Sequence edits to a minibinder against a Micromonospora sporulation protein

The target was a sporulation protein from an unclassified Micromonospora, possibly a single domain of it.

Target sequence: MTKARREFERGTHQDDLPFLGFVTDHEMTGVQGTSFLVLGNPERAAQSFRAMTMDLSPSHRRNQLYYTTRLAEATYKQGDVNEAARIGMSVLPAIGQVSSGRVSRHLAQLRSNLGRPQGSTATTREFVDAYAAAAVRP

Starting minibinder: GDDDDDDEREAEIEEEIDDIEEAIKAMEEYLKDGNLEVAIEALFDSFAFGLVFEILLELDKKGAISKEEKVAVIRRVIKLLKEELAKLERARRR

Here is the predicted structure of the unmutated complex.
Amino acid sequence: MTKARREFERGTHQDDLPFLGFVTDHEMTGVQGTSFLVLGNPERAAQSFRAMTMDLSPSHRRNQLYYTTRLAEATYKQGDVNEAARIGMSVLPAIGQVSSGRVSRHLAQLRSNLGRPQGSTATTREFVDAYAAAAVRP
Amino acid sequence: GDDDDDDEREAEIEEEIDDIEEAIKAMEEYLKDGNLEVAIEALFDSFAFGLVFEILLELDKKGAISKEEKVAVIRRVIKLLKEELAKLERARRR
């Protein structure tokens, strides 16, 4: 198991169907995180999304950015607006490198939530300003 | 207020159910008619880009995975998605 995982991380897996079974089970953690979030358990959702944000390789950046964005949403629903803003800011530099309607939609929703006048902080305002700059440019 | 929050929650559950159902449908159509790239493209907007699907596409382009192996992986994903769908449908019912 450990040897096969190391070989996968080095990028060659021609006979790795059992390892693909492991990867399939791991990916369902992200789907479960979305379920926890919509069912009102943001703490368990954040745990699931954090597990999914592990960097496996640059070729999987779209998944990493998606689950990082969802982690920010779960963190916001936990009430930690400053950490949600920091996580959201970490996605912004990479958004132009990814073509994903789901990343963009959820990031826009985060911006809407963190831009509310109630609960505004220096950190949430930094995110709102950075989001506006990113939306005008890459 | 409070009634608006319940409506938003119910709408979010329904949206996730719809997303999962569309993902399952796309994969079942693949199993029937056999174009992995079309199925993956359909999944990218309705289901998060899965590490599994990116690896599967790479192996398929290299000729490194058989048709039977692709089918087996996709059937496992469908099974796991159906389990998650059942949880959401129970929550939707009350």
């Amino acid at each position: 198991m450990t040897k096969a995982r190391r070989e996968f991380e080095r990028g060659t897996h021609q006979d790795d169907l059992p390892f693909l079974g492991f990867v399939t089970d791991h990916e369902m953690t992200g789907v479960q995180g979305t379920s926890f979030l919509v069912l009102g358990n943001p703490e368990r959702a954040a745990q699931s999304f954090r597990a999914m944000t592990m960097d496996l390789s640059p070729s999987h950046r779209r998944n990493q950015l998606y689950y990082t964005t969802r982690l920010a949403e779960a963190t916001y629903k936990q009430g930690d607006v400053n950490e949600a803003a920091r996580i959201g800011m970490s996605v912004l530099p990479a958004i132009g490198q990814v073509s994903s309607g789901r990343v963009s939609r959820h990031l826009a929703q985060l911006r809407s939530n963190l831009g509310r006048p109630q609960g505004s902080t220096a950190t949430t305002r930094e995110f709102v300003d950075a989001y506006a700059a990113a939306a005008v440019r890459p | 207020g409070d009634d608006d929050d319940d409506d938003e929650r119910e709408a979010e559950i329904e949206e996730e159910i719809d997303d999962i159902e569309e993902a399952i449908k796309a994969m079942e159509e693949y199993l029937k008619d056999g174009n992995l790239e079309v199925a993956i493209e359909a999944l990218f907007d309705s289901f998060a880009f899965g590490l599994v699907f990116e690896i599967l596409l790479e192996l398929d382009k290299k000729g490194a995975i058989s048709k039977e192996e692709k089918v087996a992986v996709i059937r496992r994903v469908i099974k796991l998605l159906k389990e998650e769908l059942a949880k959401l449908e129970r929550a939707r019912r009350r």

All structures and binding outcomes were computed, and none was tested by experiment.

1. The first design combined F49Q, L51I and A91F. Binder Phe49 had grazed target Glu27, Leu51 had rested against target Val23, Glu27 and His60, and Ala91 against target Leu39. The variant was predicted to bind less strongly than its parent, the starting design. Gln49 brushed target Arg62 and Asn63, Phe91 still met Leu39, and Ile51 lost Val23. Lost nonpolar contact may have contributed, although no edit was isolated.

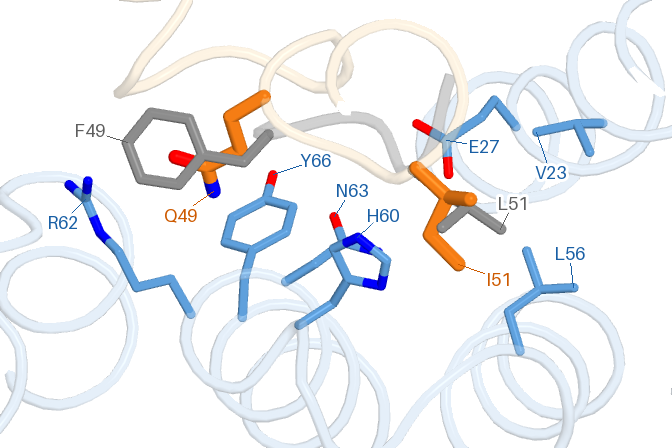
L51I and F49Q near target Val23, Glu27 and His60, with old side chains gray, new ones orange and target residues blue. Dashes in these pictures mark polar contacts in a single prediction; some don't hold up in repeat predictions, and the text doesn't count them.

2. F49M and L51S replaced the same two binder residues beside target Glu27. Predicted affinity turned out essentially unchanged, and the parent was kept. Met49 lay against Glu27, while Ser51 left target Val23 but hydrogen-bonded to target Glu27 and Asn63. These additions perhaps offset the missing leucine.

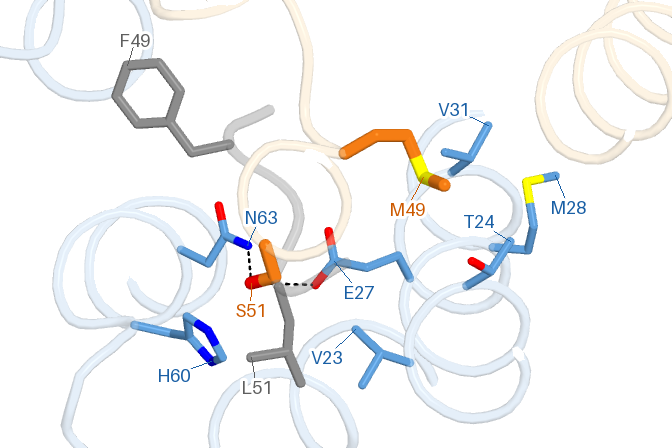
L51S and F49M near target Glu27, His60 and Asn63.

3. The next edits were K62H, E84D and L88R. Binder Lys62 had no steady partner, Glu84 touched target Val31 and Gln32 and hydrogen-bonded to Ser35, and Leu88 covered target Ser35 and Leu39. Per the model, recognition was probably severely impaired, and no reliable complex emerged. Aspartate may have been too short to reach Ser35, or arginine too polar for Leu39.

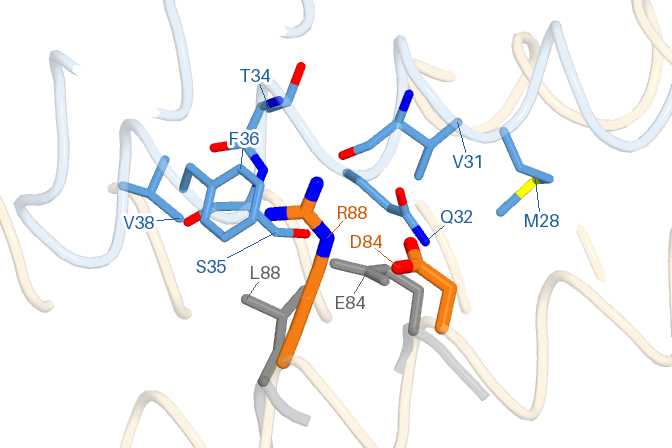
E84D and L88R, overlaid on the parent's pose, near target Val31, Gln32 and Ser35.

4. E16D shortened a binder side chain lying against target Thr34, and F44Y added a hydroxyl to a ring skimming target Arg62. The variant behaved in the prediction as a badly compromised binder. Its placement was too uncertain to explain why such conservative edits cost so much.

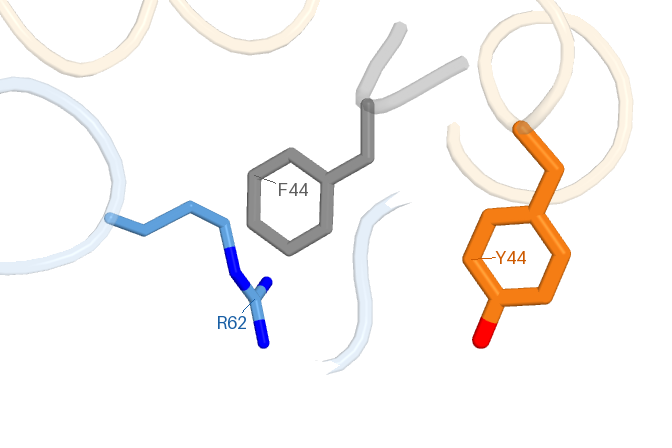
F44Y, overlaid on the parent's pose, beside target Arg62.

5. E12S and E54N removed two binder acids. Glu12 had touched target Val38 and formed a salt bridge with target Lys77, while Glu54 leaned on target His60. This variant was expected to bind far less strongly and could not be placed reliably. Both replacements were shorter and uncharged, but which mattered was unresolved.

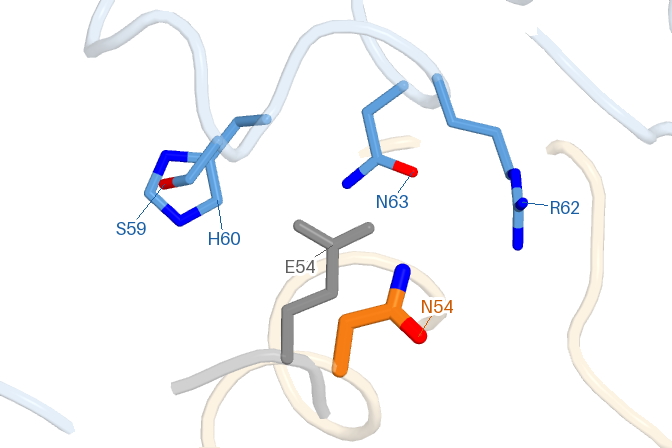
E54N, overlaid on the parent's pose, near target His60.

6. E16Q neutralized the binder residue on target Thr34, and S46K replaced a serine joined to target Arg102 by a backbone hydrogen bond. Predicted affinity turned out much lower. With no trustworthy binding mode, there were no contacts from which to explain the loss.

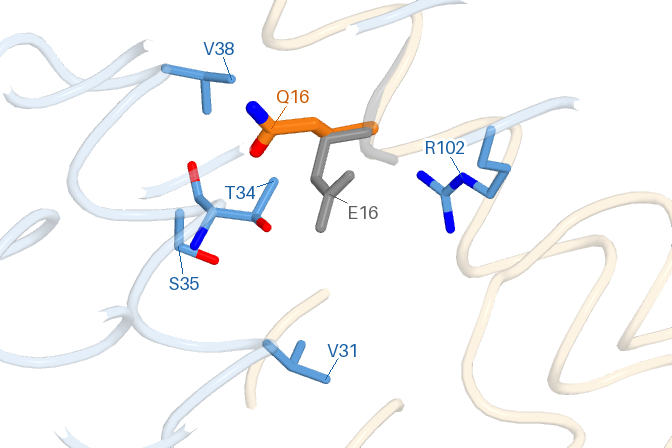
E16Q, overlaid on the parent's pose, near target Thr34 and Arg102.

7. I13W enlarged a helix 1 residue touching target Val38 and Leu39, and F47E charged a binder loop residue grazing target Arg102. Per the model, the pair probably impaired recognition. Trp13 kept only Val38. Glu47 gained salt bridges to target Arg70 and Arg105 and hydrogen bonds to Tyr66 and His106, but binder Asp19 lost its bridge to Arg102. The new polar contacts apparently did not repay the losses.

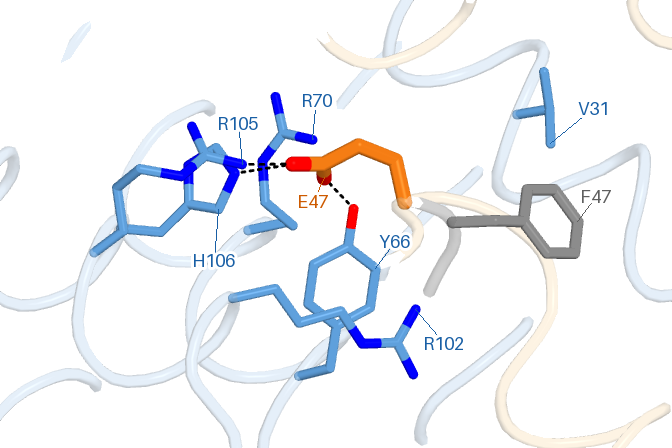
F47E near target Tyr66, Arg70, Arg105 and His106.

8. R9E, L59H and E84R came together. Binder Arg9 had skimmed target Val38 to Gly40, Leu59 had skimmed target His13 and Leu20, and Glu84 had hydrogen-bonded to target Ser35. The variant was modelled as a severely compromised binder, with no dependable complex. This second setback involving Glu84 suggested, without isolating it, that its length and charge mattered.

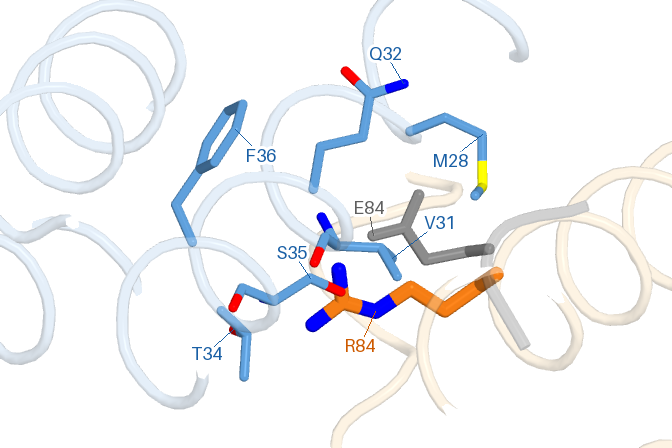
E84R, overlaid on the parent's pose, near target Gln32 and Ser35.

9. This design carried F47Y, G50L and V52N. Binder Phe47 had lightly touched target Arg102, and Gly50 target Glu27 and Asn63, while Val52 sat against target Val23, Thr24 and Glu27. The variant was predicted to bind less strongly. The binder shifted, Tyr47 had no steady partner, Leu50 only brushed Glu27, and Asn52 left Thr24. Helix 3 also lost contacts with target Leu20 and His60, perhaps unseated by the added bulk or polarity.

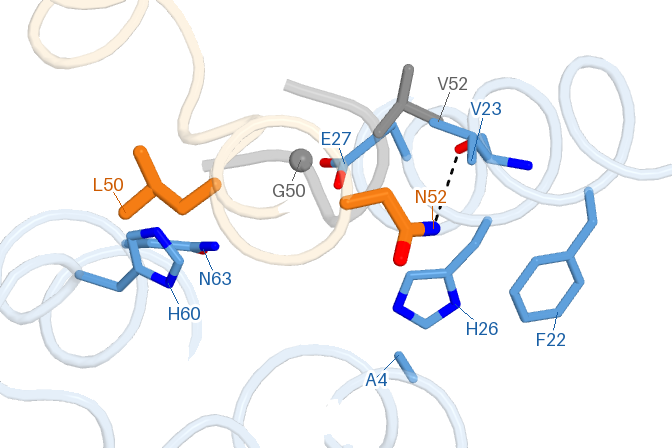
V52N and G50L near target Val23 and Glu27, with the old binder overlaid on the new pose.

10. E12A, A26V and V77I all added nonpolar character. Binder Glu12 had contacted target Val38 and Lys77, Ala26 had no steady partner, and Val77 only approached target Thr24. Predicted affinity turned out higher, and this design became the parent. Ala12 kept Val38 without the salt bridge, Val26 made no steady contact, and Ile77 settled against Thr24. Isoleucine's extra carbon plausibly filled a gap, and the Lys77 bridge appeared dispensable.

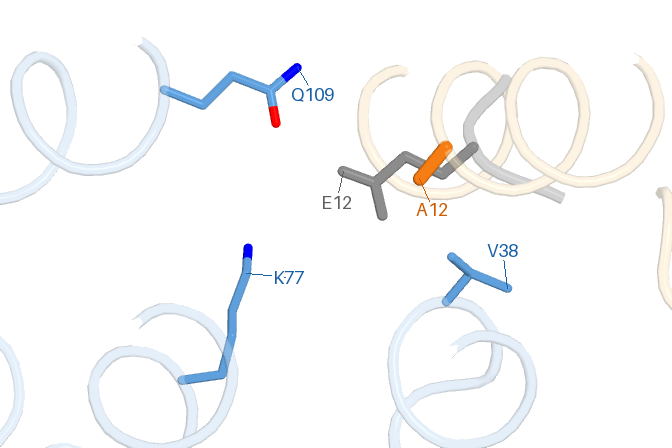
E12A near target Val38 and Lys77.

11. E54H altered a binder residue now only grazing target His60, and R76K one salt-bridged to target Asp25. Per the model, recognition probably remained intact, and the parent stayed. His54 made no steady contact, while Lys76 preserved the bridge, suggesting that either positive side chain could serve Asp25.

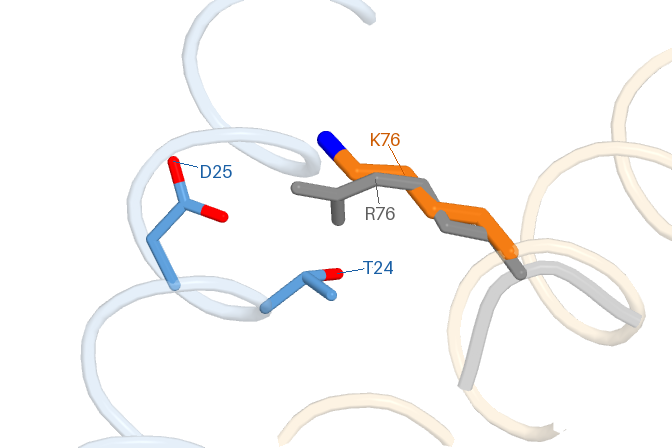
R76K beside target Thr24 and Asp25.

12. A48L and L51K followed. Binder Ala48 had lightly touched target Glu27, Val31, Tyr67 and Arg102, and Leu51 lay against target Val23, Leu56 and His60. The variant behaved in the prediction as an improved binder and became the parent. Leu48 only brushed the target, but Lys51 lay along Val23, Glu27 and His60 and formed a salt bridge with target Asp55. Binder Phe47 moved onto target Arg62 and Asn63. Lysine's long nonpolar stem and charged tip may both have suited this site.

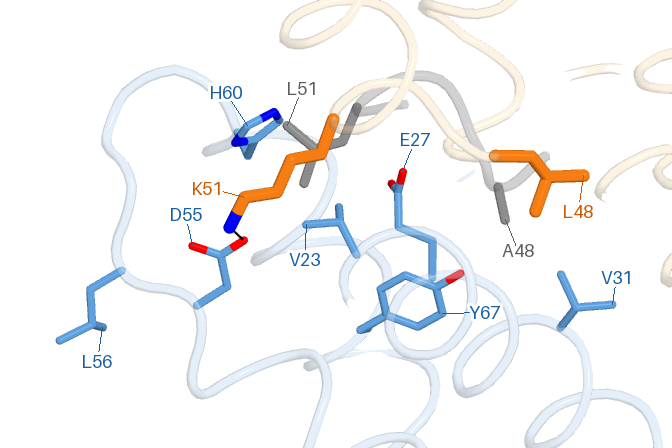
L51K and A48L near target Val23, Val31, Asp55 and His60.

13. The edits were E16I, D19E and A64G. Binder Glu16 had rested on target Thr34, Asp19 had paired with target Arg102, and Ala64 had skimmed target His13 and Asp16. The variant was expected to bind about as strongly and was not adopted. Ile16 kept Thr34, Glu19 bridged both Arg102 and Arg105, and Gly64 lost contact. Position 16 thus seemed not to require a charge, at least alongside these edits.

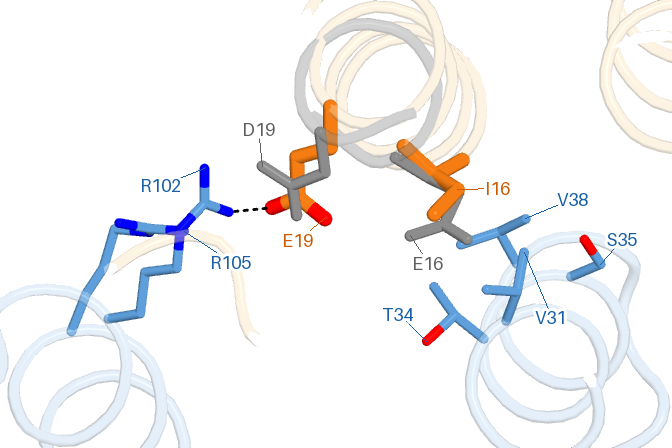
E16I and D19E near target Thr34, Arg102 and Arg105.

14. L56R replaced a binder leucine lying on target Leu20, and A91W an alanine just reaching target Leu39. Predicted affinity turned out far lower, with no credible binding mode. A charge against Leu20 was a plausible cause, as was crowding at position 91, where phenylalanine had also accompanied a decline.

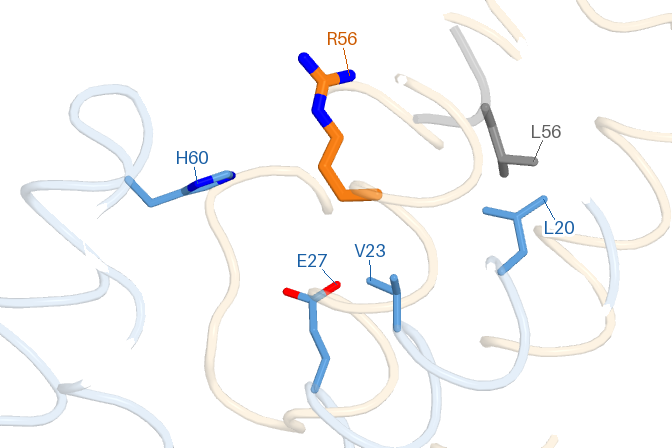
L56R, overlaid on the parent's pose, near target Leu20 and Val23.

15. D45N and E54Q turned two binder acids into amides. Asp45 had grazed target Ser100 to Arg102, and Glu54 in this parent hydrogen-bonded to target His60. Per the model, recognition probably suffered greatly. The binder shifted, neither amide found a steady partner, and binder Glu15 lost its bridge to target Arg105. Because histidine had been tolerated at 54, lost attraction between Asp45 and nearby target arginines was a reasonable suspect.

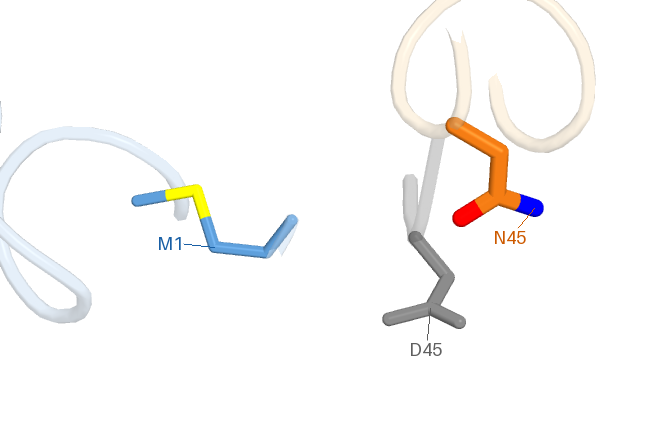
D45N with target Met1, the old binder overlaid on the new pose.

16. L59Q, A64Q and L81S introduced polar side chains. Binder Leu59 had touched target Asp16, Ala64 had skimmed target His13 and Asp16, and Leu81 had covered target Met28 and Val31. The variant was modelled as a compromised binder. Gln59 only grazed target Leu20, and Gln64 and Ser81 had no steady partners. Uncovering the hydrophobic Met28 and Val31 likely contributed.

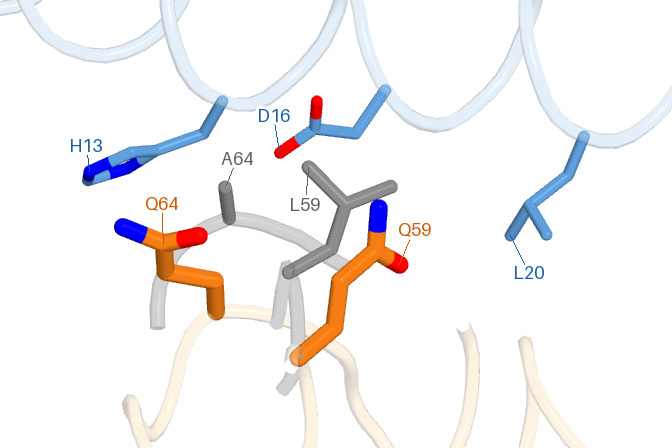
L59Q and A64Q near target His13, Asp16 and Leu20.

17. S46R replaced the binder serine with a backbone hydrogen bond to target Arg102, and V52L enlarged a residue on target Val23 and Thr24. The variant was predicted to bind more strongly and became the parent. Arg46 lay against Arg102 despite their like charges, and Leu52 contacted target Val23 and Glu27. Binder Glu15 gained a bridge to Arg102, and Phe44 a backbone hydrogen bond to target Arg62. The benefit may have come from this wider adjustment.

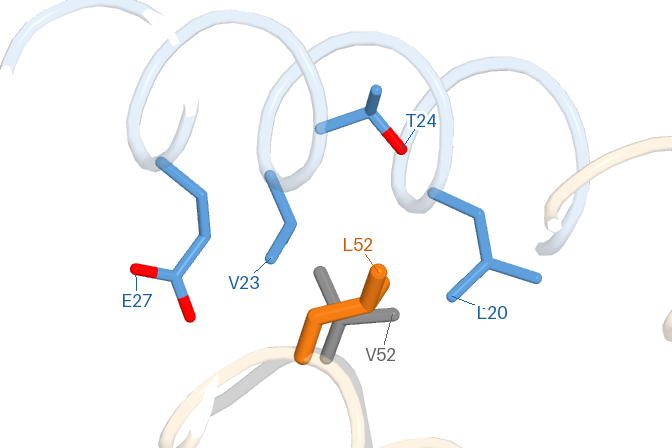
V52L near target Val23, Thr24 and Glu27.

18. G50D and K51M changed two binder residues with backbone hydrogen bonds to target Glu27; Lys51 also met target Asp55 and His60. Predicted affinity turned out about the same, and the parent was kept. Asp50 bridged target Arg62 and hydrogen-bonded to Asn63, while Met51 lay on target Val23, Leu56 and His60. The bridges from binder 51 to Asp55 and from binder Asp45 to Arg62 disappeared, so gains and losses seemingly cancelled.

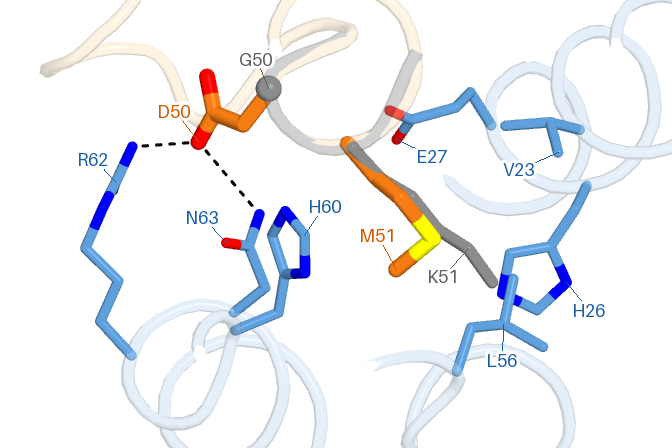
K51M and G50D near target Val23, His60, Arg62 and Asn63.

19. E15Q neutralized a binder acid paired with target Arg102 and Arg105. F47Y modified a ring nestled among target Arg62, Asn63, Tyr66, Ser100, Arg102 and Val103. Per the model, recognition was probably severely impaired. Gln15 touched Arg105 but formed no salt bridges, and Tyr47 hydrogen-bonded to Arg62 while retaining only that residue and Asn63. Either the lost charge or the displaced ring could have accounted for the decline.

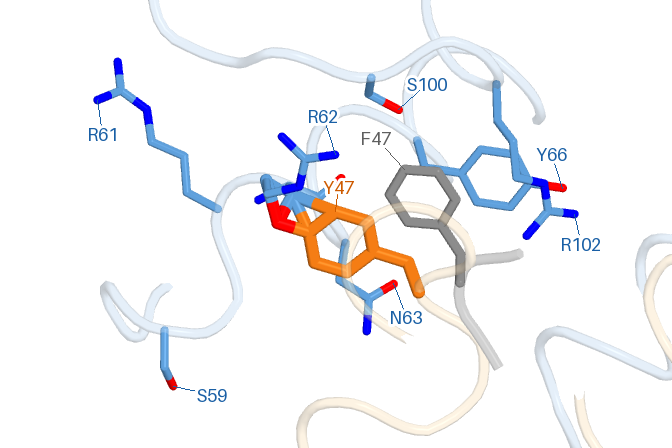
F47Y near target Arg62, Asn63, Tyr66 and Arg102.

Design 17 was the best overall, carrying E12A, A26V, S46R, A48L, L51K, V52L and V77I. Its interface was confidently modelled, and it was predicted to bind far better than the starting design.

Final sequence: GDDDDDDEREAAIEEEIDDIEEAIKVMEEYLKDGNLEVAIEALFDRFLFGKLFEILLELDKKGAISKEEKVAVIRRIIKLLKEELAKLERARRR

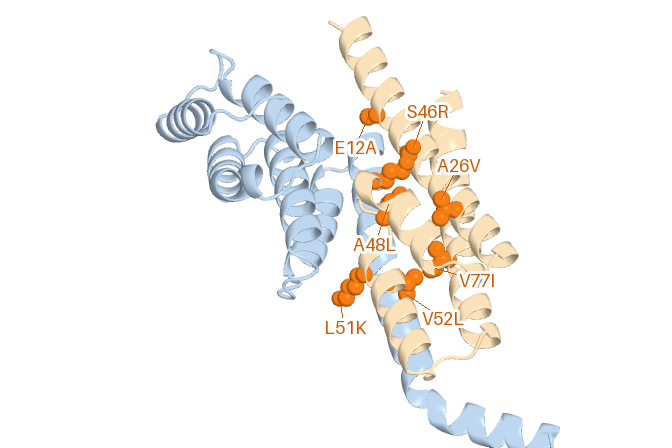
The final complex, with the target pale blue, the binder pale orange and side chains that differ from the start as orange spheres.

Since edits always came in groups, preferences at single positions remained inferences. The predictions favored nonpolar cover along the target's helices: binder Leu52, Ile55, Leu56, Leu59 and Val73 over target Phe19, Leu20 and Val23; Ile77 on Thr24; Leu80 and Leu81 on Met28 and Val31; and Ala12, Ile13 and Leu88 on Val38 and Leu39. They also favored phenylalanine at binder 47, between target Arg62 and Arg102.

Around this core, the predictions favored acids at binder 15, 19 and 45 facing target Arg102, Arg105 and Arg62, a positive residue at 76 for target Asp25, and glutamate at 84 for target Ser35. Lysine at 51 reached target Asp55, although methionine served as well when paired with Asp50. The predictions argued against neutralizing binder Glu15 or Asp45, replacing Phe47 or Glu84, putting polar residues at 52, 56, 59, 81 or 88, and adding large aromatics at 13 or 91.